# Edits to a nanobody against a NifX-family protein

The target is a predicted Fe-Mo cluster-binding protein of the NifX family, from Eubacteriales: MDDGFKIAVASSDGVVINKHFGKSRVFRIYSVDEDERVHFEEVRHVTPVCEGGEHDEDRLDQNLQELSDCRYLLVARIGSEAYLRAEHYGIESYELPGLIDESIDRLIKFIKIQNLFTKKG

The starting binder is a 120-residue nanobody: EVQLVESGGGLVQPGGSLRLSCTTSTSLSSLDQLGWYRQAPGKQRELVASIFMEVMIRYADSMKGRFTISRDNARNTVFLEMNNLTTEDTAVYYCNAVKLISDDDLEVYWGQGTQVTVSS

Computed backbone of the complex, before any changes:
């Protein structure tokens, strides 16, 4: 497994990944250490990008910059503009709704497979 | 040893559609990742689409919106639905399966391939 990294999770209840990126008021931050142990770190509060039905590009950048220490972003949904903008901040976004613990475990296994497959390929 | 057998290739006109199938010799749930790759003459094999554990789907950028990967667990079959084909899609298409054995090791399986030819 790689050095440690952080995952931002769009969850309204701390149990399931259930929020669209642009509608989330909170992101829960988890860290994964070198032994693949997962730790809950903190909750970060933001003003939703899509509040009031209006798009705000400054707010999109502010929210992504707030998450820029995270390598991964797990959401129920994310639009293509936000996805591409997140990549600019070095954030890989995945739509992985469901139980947070299970989705993080799936992400970790996915990362391992991609890293090993690239080495074999 | 997992065997993968592709079918559904053939000759199709530009703008046409094809559905490729890949039947596996084991349960799809025993495999961690399933995918389709293709290789045109003189080119390296490239990703078309993959599906990780039924949840994470990836497409090469040029295939987004035109191709759909799916799976049927009951029939041990992976599909690739290809729409709006162009001559640049002409290639041998390979089914791929991956199983993580340990933190350092994968088993990687390939089918024999099925030819897709897009030509007027």
């Amino acid at each position: 497994m790689d050095d440690g990294f952080k995952i931002a999770v769009a969850s309204s209840d701390g149990v399931v990944i259930n929020k669209h990126f642009g509608k989330s008021r909170v992101f829960r931050i988890y860290s994964v250490d070198e032994d693949e142990r997962v730790h809950f770190e903190e909750v970060r509060h933001v003003t939703p990008v899509c509040e009031g039905g209006e798009h705000d590009e400054d707010r999109l950048d502010q929210n992504l910059q707030e998450l820029s220490d995270c390598r991964y972003l797990l959401v129920a949904r994310i639009g293509s503009e936000a996805y591409l903008r997140a990549e600019h901040y070095g954030i890989e976004s995945y739509e992985l709704p469901g139980l947070i613990d299970e989705s993080i475990d799936r992400l970790i296994k996915f990362i391992k497979i991609q890293n090993l497959f690239t080495k074999k390929g | 040893e997992v065997q993968l057998v592709e079918s559904g290739g053939g000759l199709v006109q530009p703008g046409g559609s094809l559905r490729l199938s890949c039947t596996t010799s084991t349960s799809l749930s025993s495999l961690d990742q399933l995918g389709w790759y293709r290789q045109a003459p003189g080119k390296q094999r490239e990703l078309v689409a993959s599906i990780f554990m039924e949840v994470m789907i990836r497409y090469a950028d040029s295939m987004k919106g035109r191709f759909t990967i799916s799976r049927d667990n009951a029939r041990n079959t992976v599909f690739l639905e290809m729409n709006n084909l162009t001559t640049e899609d002409t290639a041998v298409y390979y089914c791929n399966a991956v199983k993580l054995i340990s933190d350092d090791d994968l088993e990687v399986y390939w089918g024999q391939g099925t030819q897709v030819t897009v030509s007027s």

Numbering is sequential along each chain and follows no antibody scheme. The site centres on a helical stretch of the target from Arg106 to Lys120, beside Tyr94 in a strand and Leu96 in a loop. The binder's CDR2 covers target Tyr94, Leu96 and Phe110, while its CDR3 and framework surround target Phe117. All structures, and all verdicts on whether binding rises, falls or holds, are computed rather than measured.

(1) Grafting Met56Leu and Val98Ile onto the starting binder improves its predicted grip. Binder Leu56 keeps methionine's contacts with target Tyr94, Leu96 and Phe110. In CDR3, the larger Ile98 reaches target Ile113 as well as Phe117. Either edit may improve the hydrophobic fit, and both carry forward in the current lead.

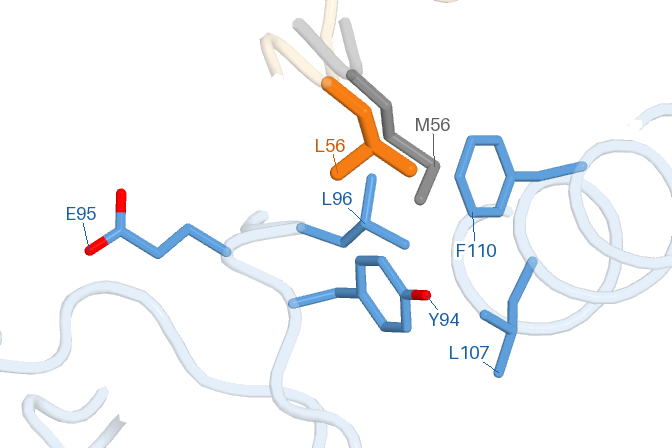
Met56Leu is shown with the old side chain in gray, the new one in orange and target residues, including Tyr94, Leu96 and Phe110, in blue. Throughout, dashed lines are the polar contacts of just the one model drawn; the text counts only contacts that most of the models share.

(2) The Ser102Met and Asp105Ile mutant is predicted to bind about as well as the current lead. CDR3 position 102 makes no lasting contact in either form. Binder Ile105 gives up the salt bridge to target Lys120, perhaps offset by a new backbone hydrogen bond between binder Asp103 and target Lys112. Neither edit is kept.

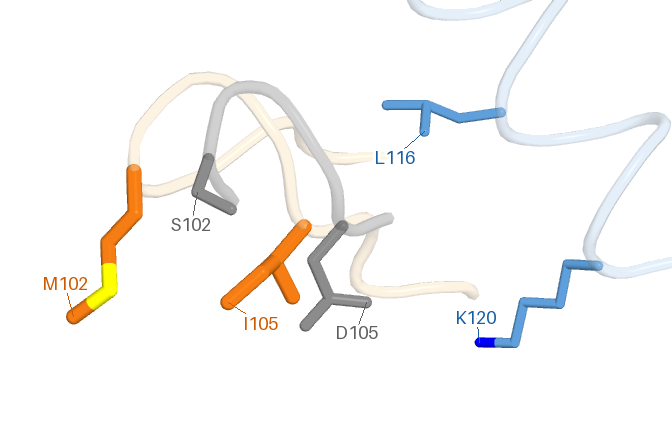
Asp105Ile and Ser102Met are shown with target Leu116 and Lys120.

(3) For Phe52Ile with Leu106Val, the computed result is a large loss of binding. In CDR2, Phe52 spans target Arg106, Lys109, Phe110 and Ile113, whereas isoleucine reaches only Phe110. In CDR3, Val106 keeps target Leu116 but leaves Ile113 and Phe117. Reduced coverage of the helix is a plausible cause, and the current lead stands.

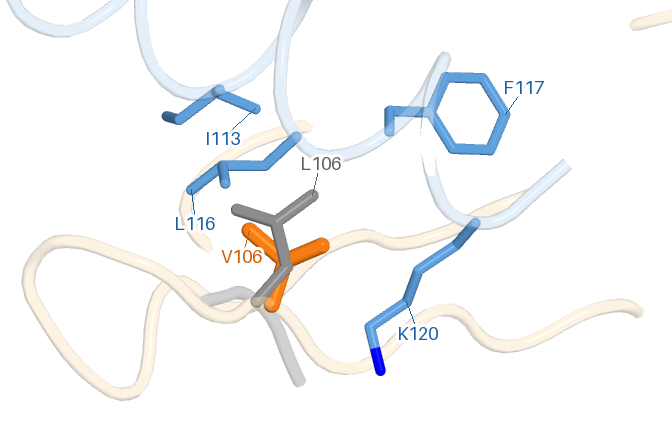
Leu106Val is shown with target Ile113, Leu116, Phe117 and Lys120.

(4) If the binder acquires Arg58Lys and Leu100Lys, the complex is expected to be more stable. CDR2 position 58 stays against target Phe110 and trades a hydrogen bond to Gln114 for a salt bridge to Glu92, plus hydrogen bonding and packing with Tyr94. CDR3 position 100 keeps target Ile113 but stops packing against Lys109 and Lys112. Binder Tyr59 and Asp61 now reach target Tyr83 and Glu87, respectively, and this wider footprint may outweigh binder Asp32's lost contacts. Both edits join the current lead.

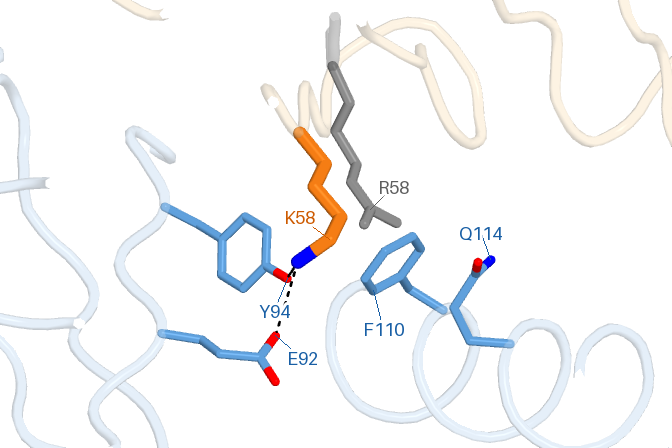
Arg58Lys is shown with target Glu92, Tyr94, Phe110 and Gln114.

(5) Adding Leu56Ile and Ile57Leu to CDR2 greatly loosens the modelled grip. In the current lead, Leu56 touches target Tyr94, Leu96, Arg106, Leu107 and Phe110. Isoleucine loses Arg106 and Leu107, suggesting that branching near the backbone fits this patch poorly. Binder position 57 only grazes target Tyr94 in either form. Both edits are dropped.

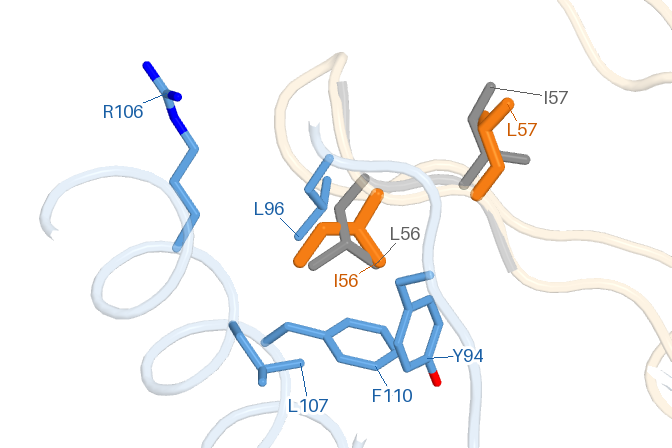
Leu56Ile and Ile57Leu are shown with target Tyr94, Leu96, Arg106, Leu107 and Phe110.

(6) The Gln33Val and Phe52Leu mutant is predicted to bind far worse and is set aside. The edits remove a CDR1 amide that hydrogen-bonds to target Gln114 and the CDR2 ring that lies across the helix. The mutant cannot be placed reliably on the target, so its contacts offer no explanation.

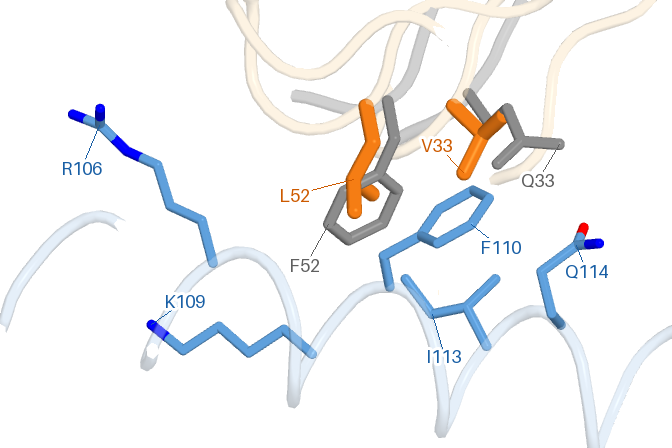
Phe52Leu and Gln33Val are shown with target Arg106, Lys109, Phe110, Ile113 and Gln114.

(7) Computed binding for Lys58Met with Leu106Trp falls far below that of the current lead, which is retained. Methionine cannot form the salt bridge to target Glu92, and tryptophan may crowd target Ile113, Leu116 and Phe117. Without a dependable model of the complex, both explanations remain conjecture.

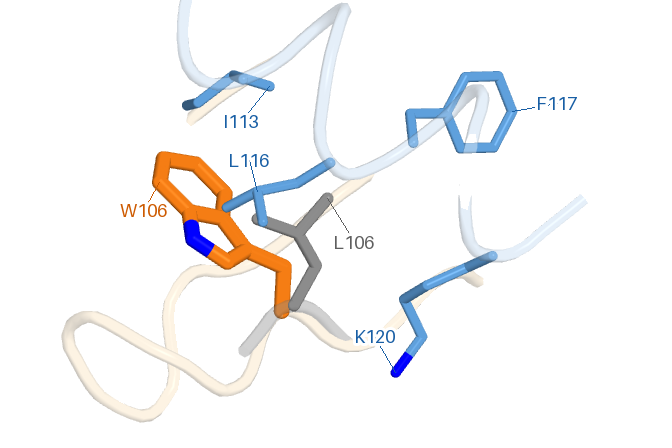
Leu106Trp is laid onto the earlier design's pose beside target Ile113, Leu116, Phe117 and Lys120.

(8) With Gln33Ser and Phe52Tyr, the complex is expected to be about as stable as before. Binder Ser33 loses the hydrogen bond to target Gln114. Binder Tyr52 keeps target Phe110 and Ile113, while its neighbour Met53 picks up target Lys109 and Phe110. An aromatic replacement thus appears tolerable, but neither edit is adopted.

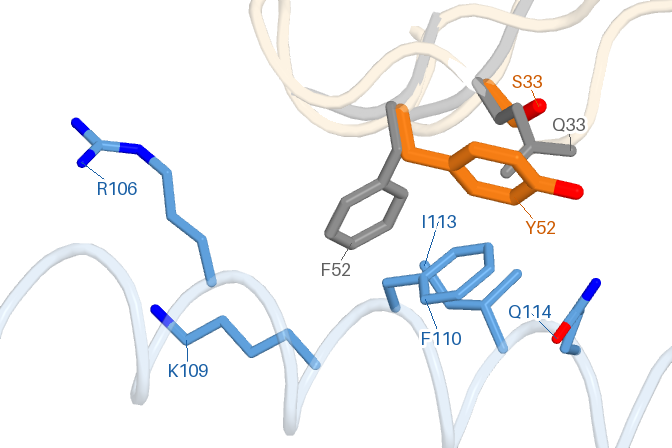
Phe52Tyr and Gln33Ser are shown with target Arg106, Lys109, Phe110, Ile113 and Gln114.

(9) Introducing Phe52Glu and Asp105Tyr sharply weakens the predicted hold, and no trustworthy pose emerges. Although target Arg106 and Lys109 are positive, glutamate probably cannot replace a ring that also covers nonpolar Phe110 and Ile113. Binder Tyr105 also lacks the charge that pairs with target Lys120. The mutant is discarded.

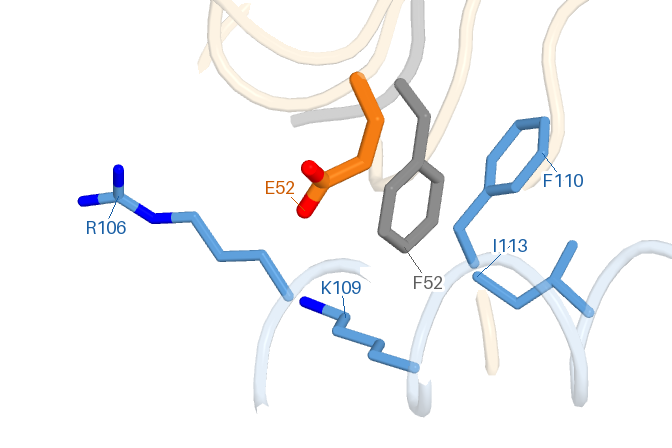
Phe52Glu is shown with target Arg106, Lys109, Phe110 and Ile113.

(10) The Leu56Ala and Ile57Glu mutant binds far worse in the model. Binder Ala56 retains only target Leu96, probably leaving the hydrophobic patch underfilled, and binder Phe52 slips off target Lys109 and Ile113. Binder position 57 remains marginal. The current lead is unchanged.

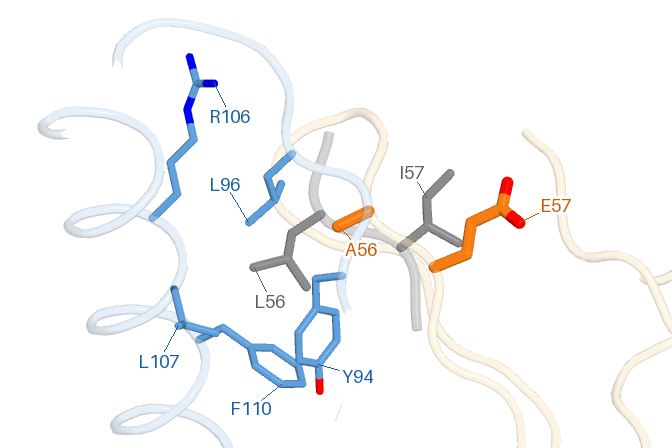
Leu56Ala and Ile57Glu are shown with target Tyr94, Leu96, Arg106, Leu107 and Phe110.

(11) For Phe52Leu with Leu106Val, the result is a large predicted loss, and the pair is dropped. Like isoleucine in mutant 3, binder Leu52 touches only target Phe110, suggesting that a branched aliphatic chain cannot match the ring's breadth. Binder Val106 leaves target Ile113 and Phe117, keeps Leu116 and makes a backbone hydrogen bond to Lys120.

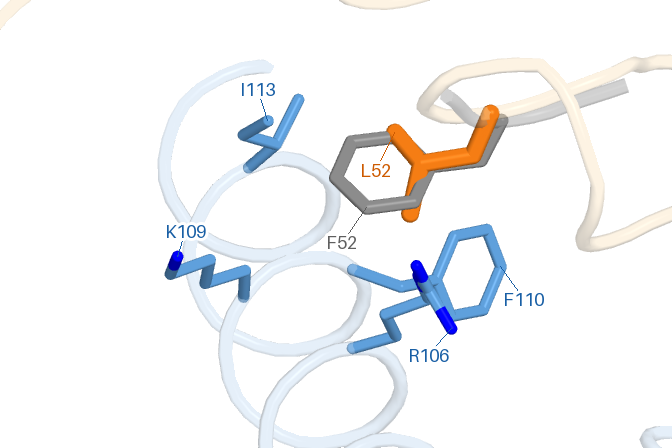
Phe52Leu is shown with target Arg106, Lys109, Phe110 and Ile113.

(12) If the binder takes on Leu56Asn and Asp105Gln, the complex is expected to be far less stable. Its geometry is too uncertain to assign contacts. A polar asparagine probably suits target Leu96, Leu107 and Phe110 poorly, while glutamine forfeits the salt bridge to target Lys120. Neither edit carries forward.

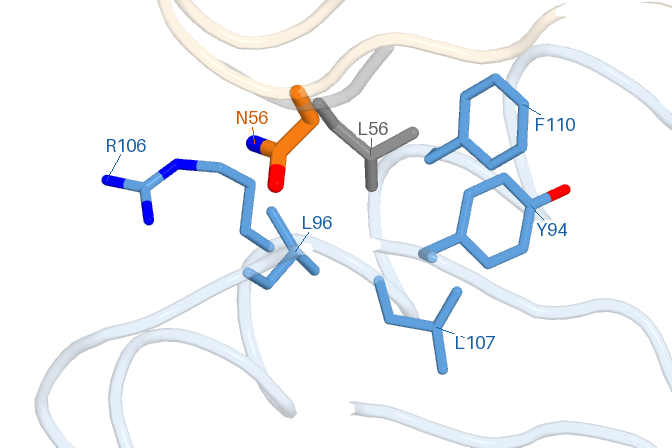
Leu56Asn is laid onto the earlier design's pose beside target Tyr94, Leu96, Arg106, Leu107 and Phe110.

(13) Grafting Gln33Val and Leu106Val onto the current lead tightens its predicted grip. Binder Val33 exchanges the hydrogen bond to target Gln114 for nonpolar contact with Phe110, and binder Val106 behaves as in mutant 11. Binder Asp32 regains target Ile113, and framework Lys64 hydrogen-bonds to the backbone of target Ile78. Each edit also appears with Phe52Leu, which now seems the likely liability in mutants 6 and 11. This mutant becomes the current lead.

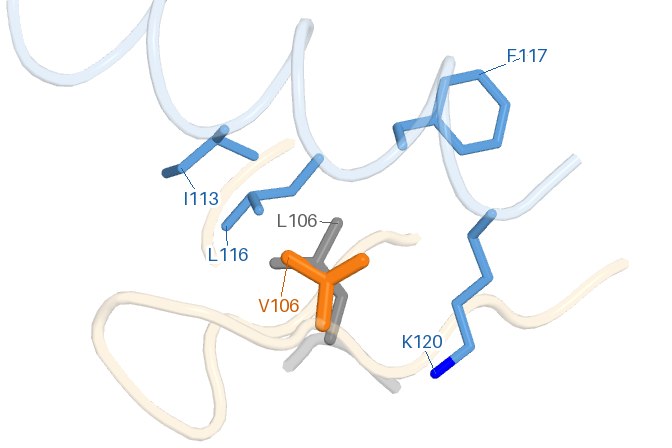
Leu106Val is shown with target Ile113, Leu116, Phe117 and Lys120.

(14) The Asp32Asn and Val55Ile mutant is predicted to bind worse and is not kept. CDR1 position 32 touches target Ile113 in both forms. In CDR2, Val55 only brushes target Glu95, Leu96 and Arg106, whereas isoleucine rests against Arg106. These contacts do not explain the loss.

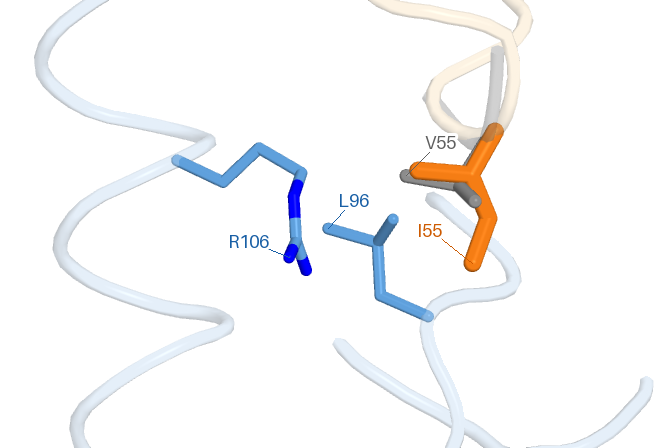
Val55Ile is shown with target Leu96 and Arg106.

(15) Computed binding for Val55Ile with Asp104Tyr is on a par with the current lead, which stays. Binder Ile55 now leans on target Leu96, and CDR3 position 104 skims target Leu116 before and after. The comparison suggests, without isolating it, that Asp32Asn accounts for the preceding loss.

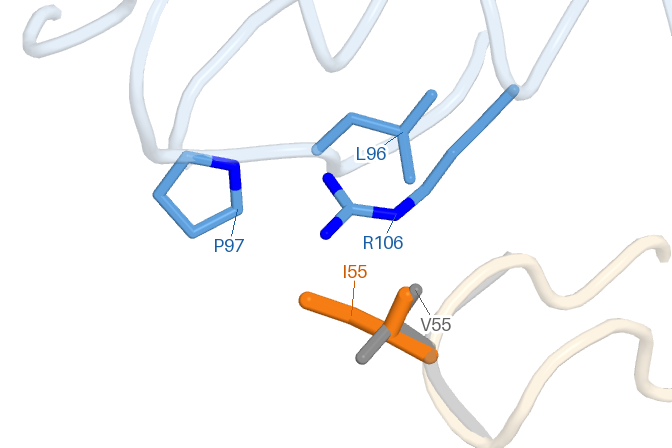
Val55Ile is shown with target Leu96, Pro97 and Arg106.

(16) With Lys58Arg and Val106Arg, the complex is expected to be much less stable, and no reliable arrangement is found. Binder Arg58 may fail to reproduce lysine's pairing with target Glu92, while binder Arg106 would bring positive charge near target Leu116 and Lys120. Both edits are dropped.

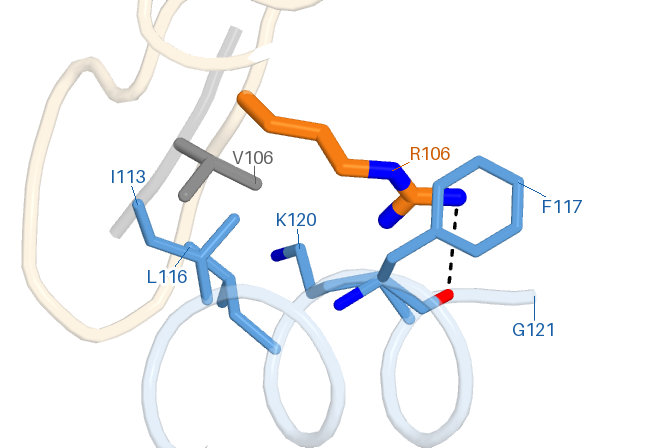
Val106Arg is shown with target Ile113, Leu116, Phe117 and Lys120.

The best design overall is mutant 13, which carries Gln33Val, Met56Leu, Arg58Lys, Val98Ile, Leu100Lys and Leu106Val and is predicted to bind far better than the start. Its sequence is: EVQLVESGGGLVQPGGSLRLSCTTSTSLSSLDVLGWYRQAPGKQRELVASIFMEVLIKYADSMKGRFTISRDNARNTVFLEMNNLTTEDTAVYYCNAIKKISDDDVEVYWGQGTQVTVSS

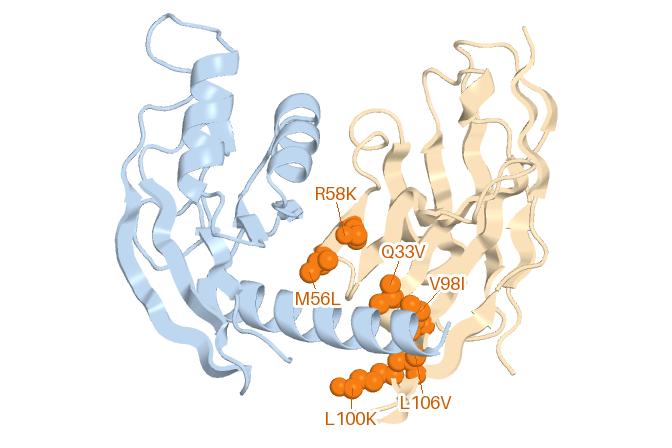
The final complex is shown with the target in pale blue, the binder in pale orange and side chains that differ from the start as orange spheres.

The predictions favor broad nonpolar coverage of target Phe110, Ile113 and Phe117, although paired edits make each positional preference an inference. The clearest preferences on the binder are an aromatic ring at 52 and a hydrophobic chain with leucine's reach at 56. The favored design also sets Val33 against target Phe110 and Val106 against target Leu116, while binder Tyr37, Ile98, Val108 and Trp110 surround target Phe117. Binder Lys58 and Lys64 add salt bridges to target Glu92 and Glu95, respectively, and binder positions 102 and 104 appear to matter little. The predictions argue against aliphatic or acidic residues at 52, against small, polar or beta-branched residues at 56, and against replacing Lys58 while placing a bulky side chain at binder position 106.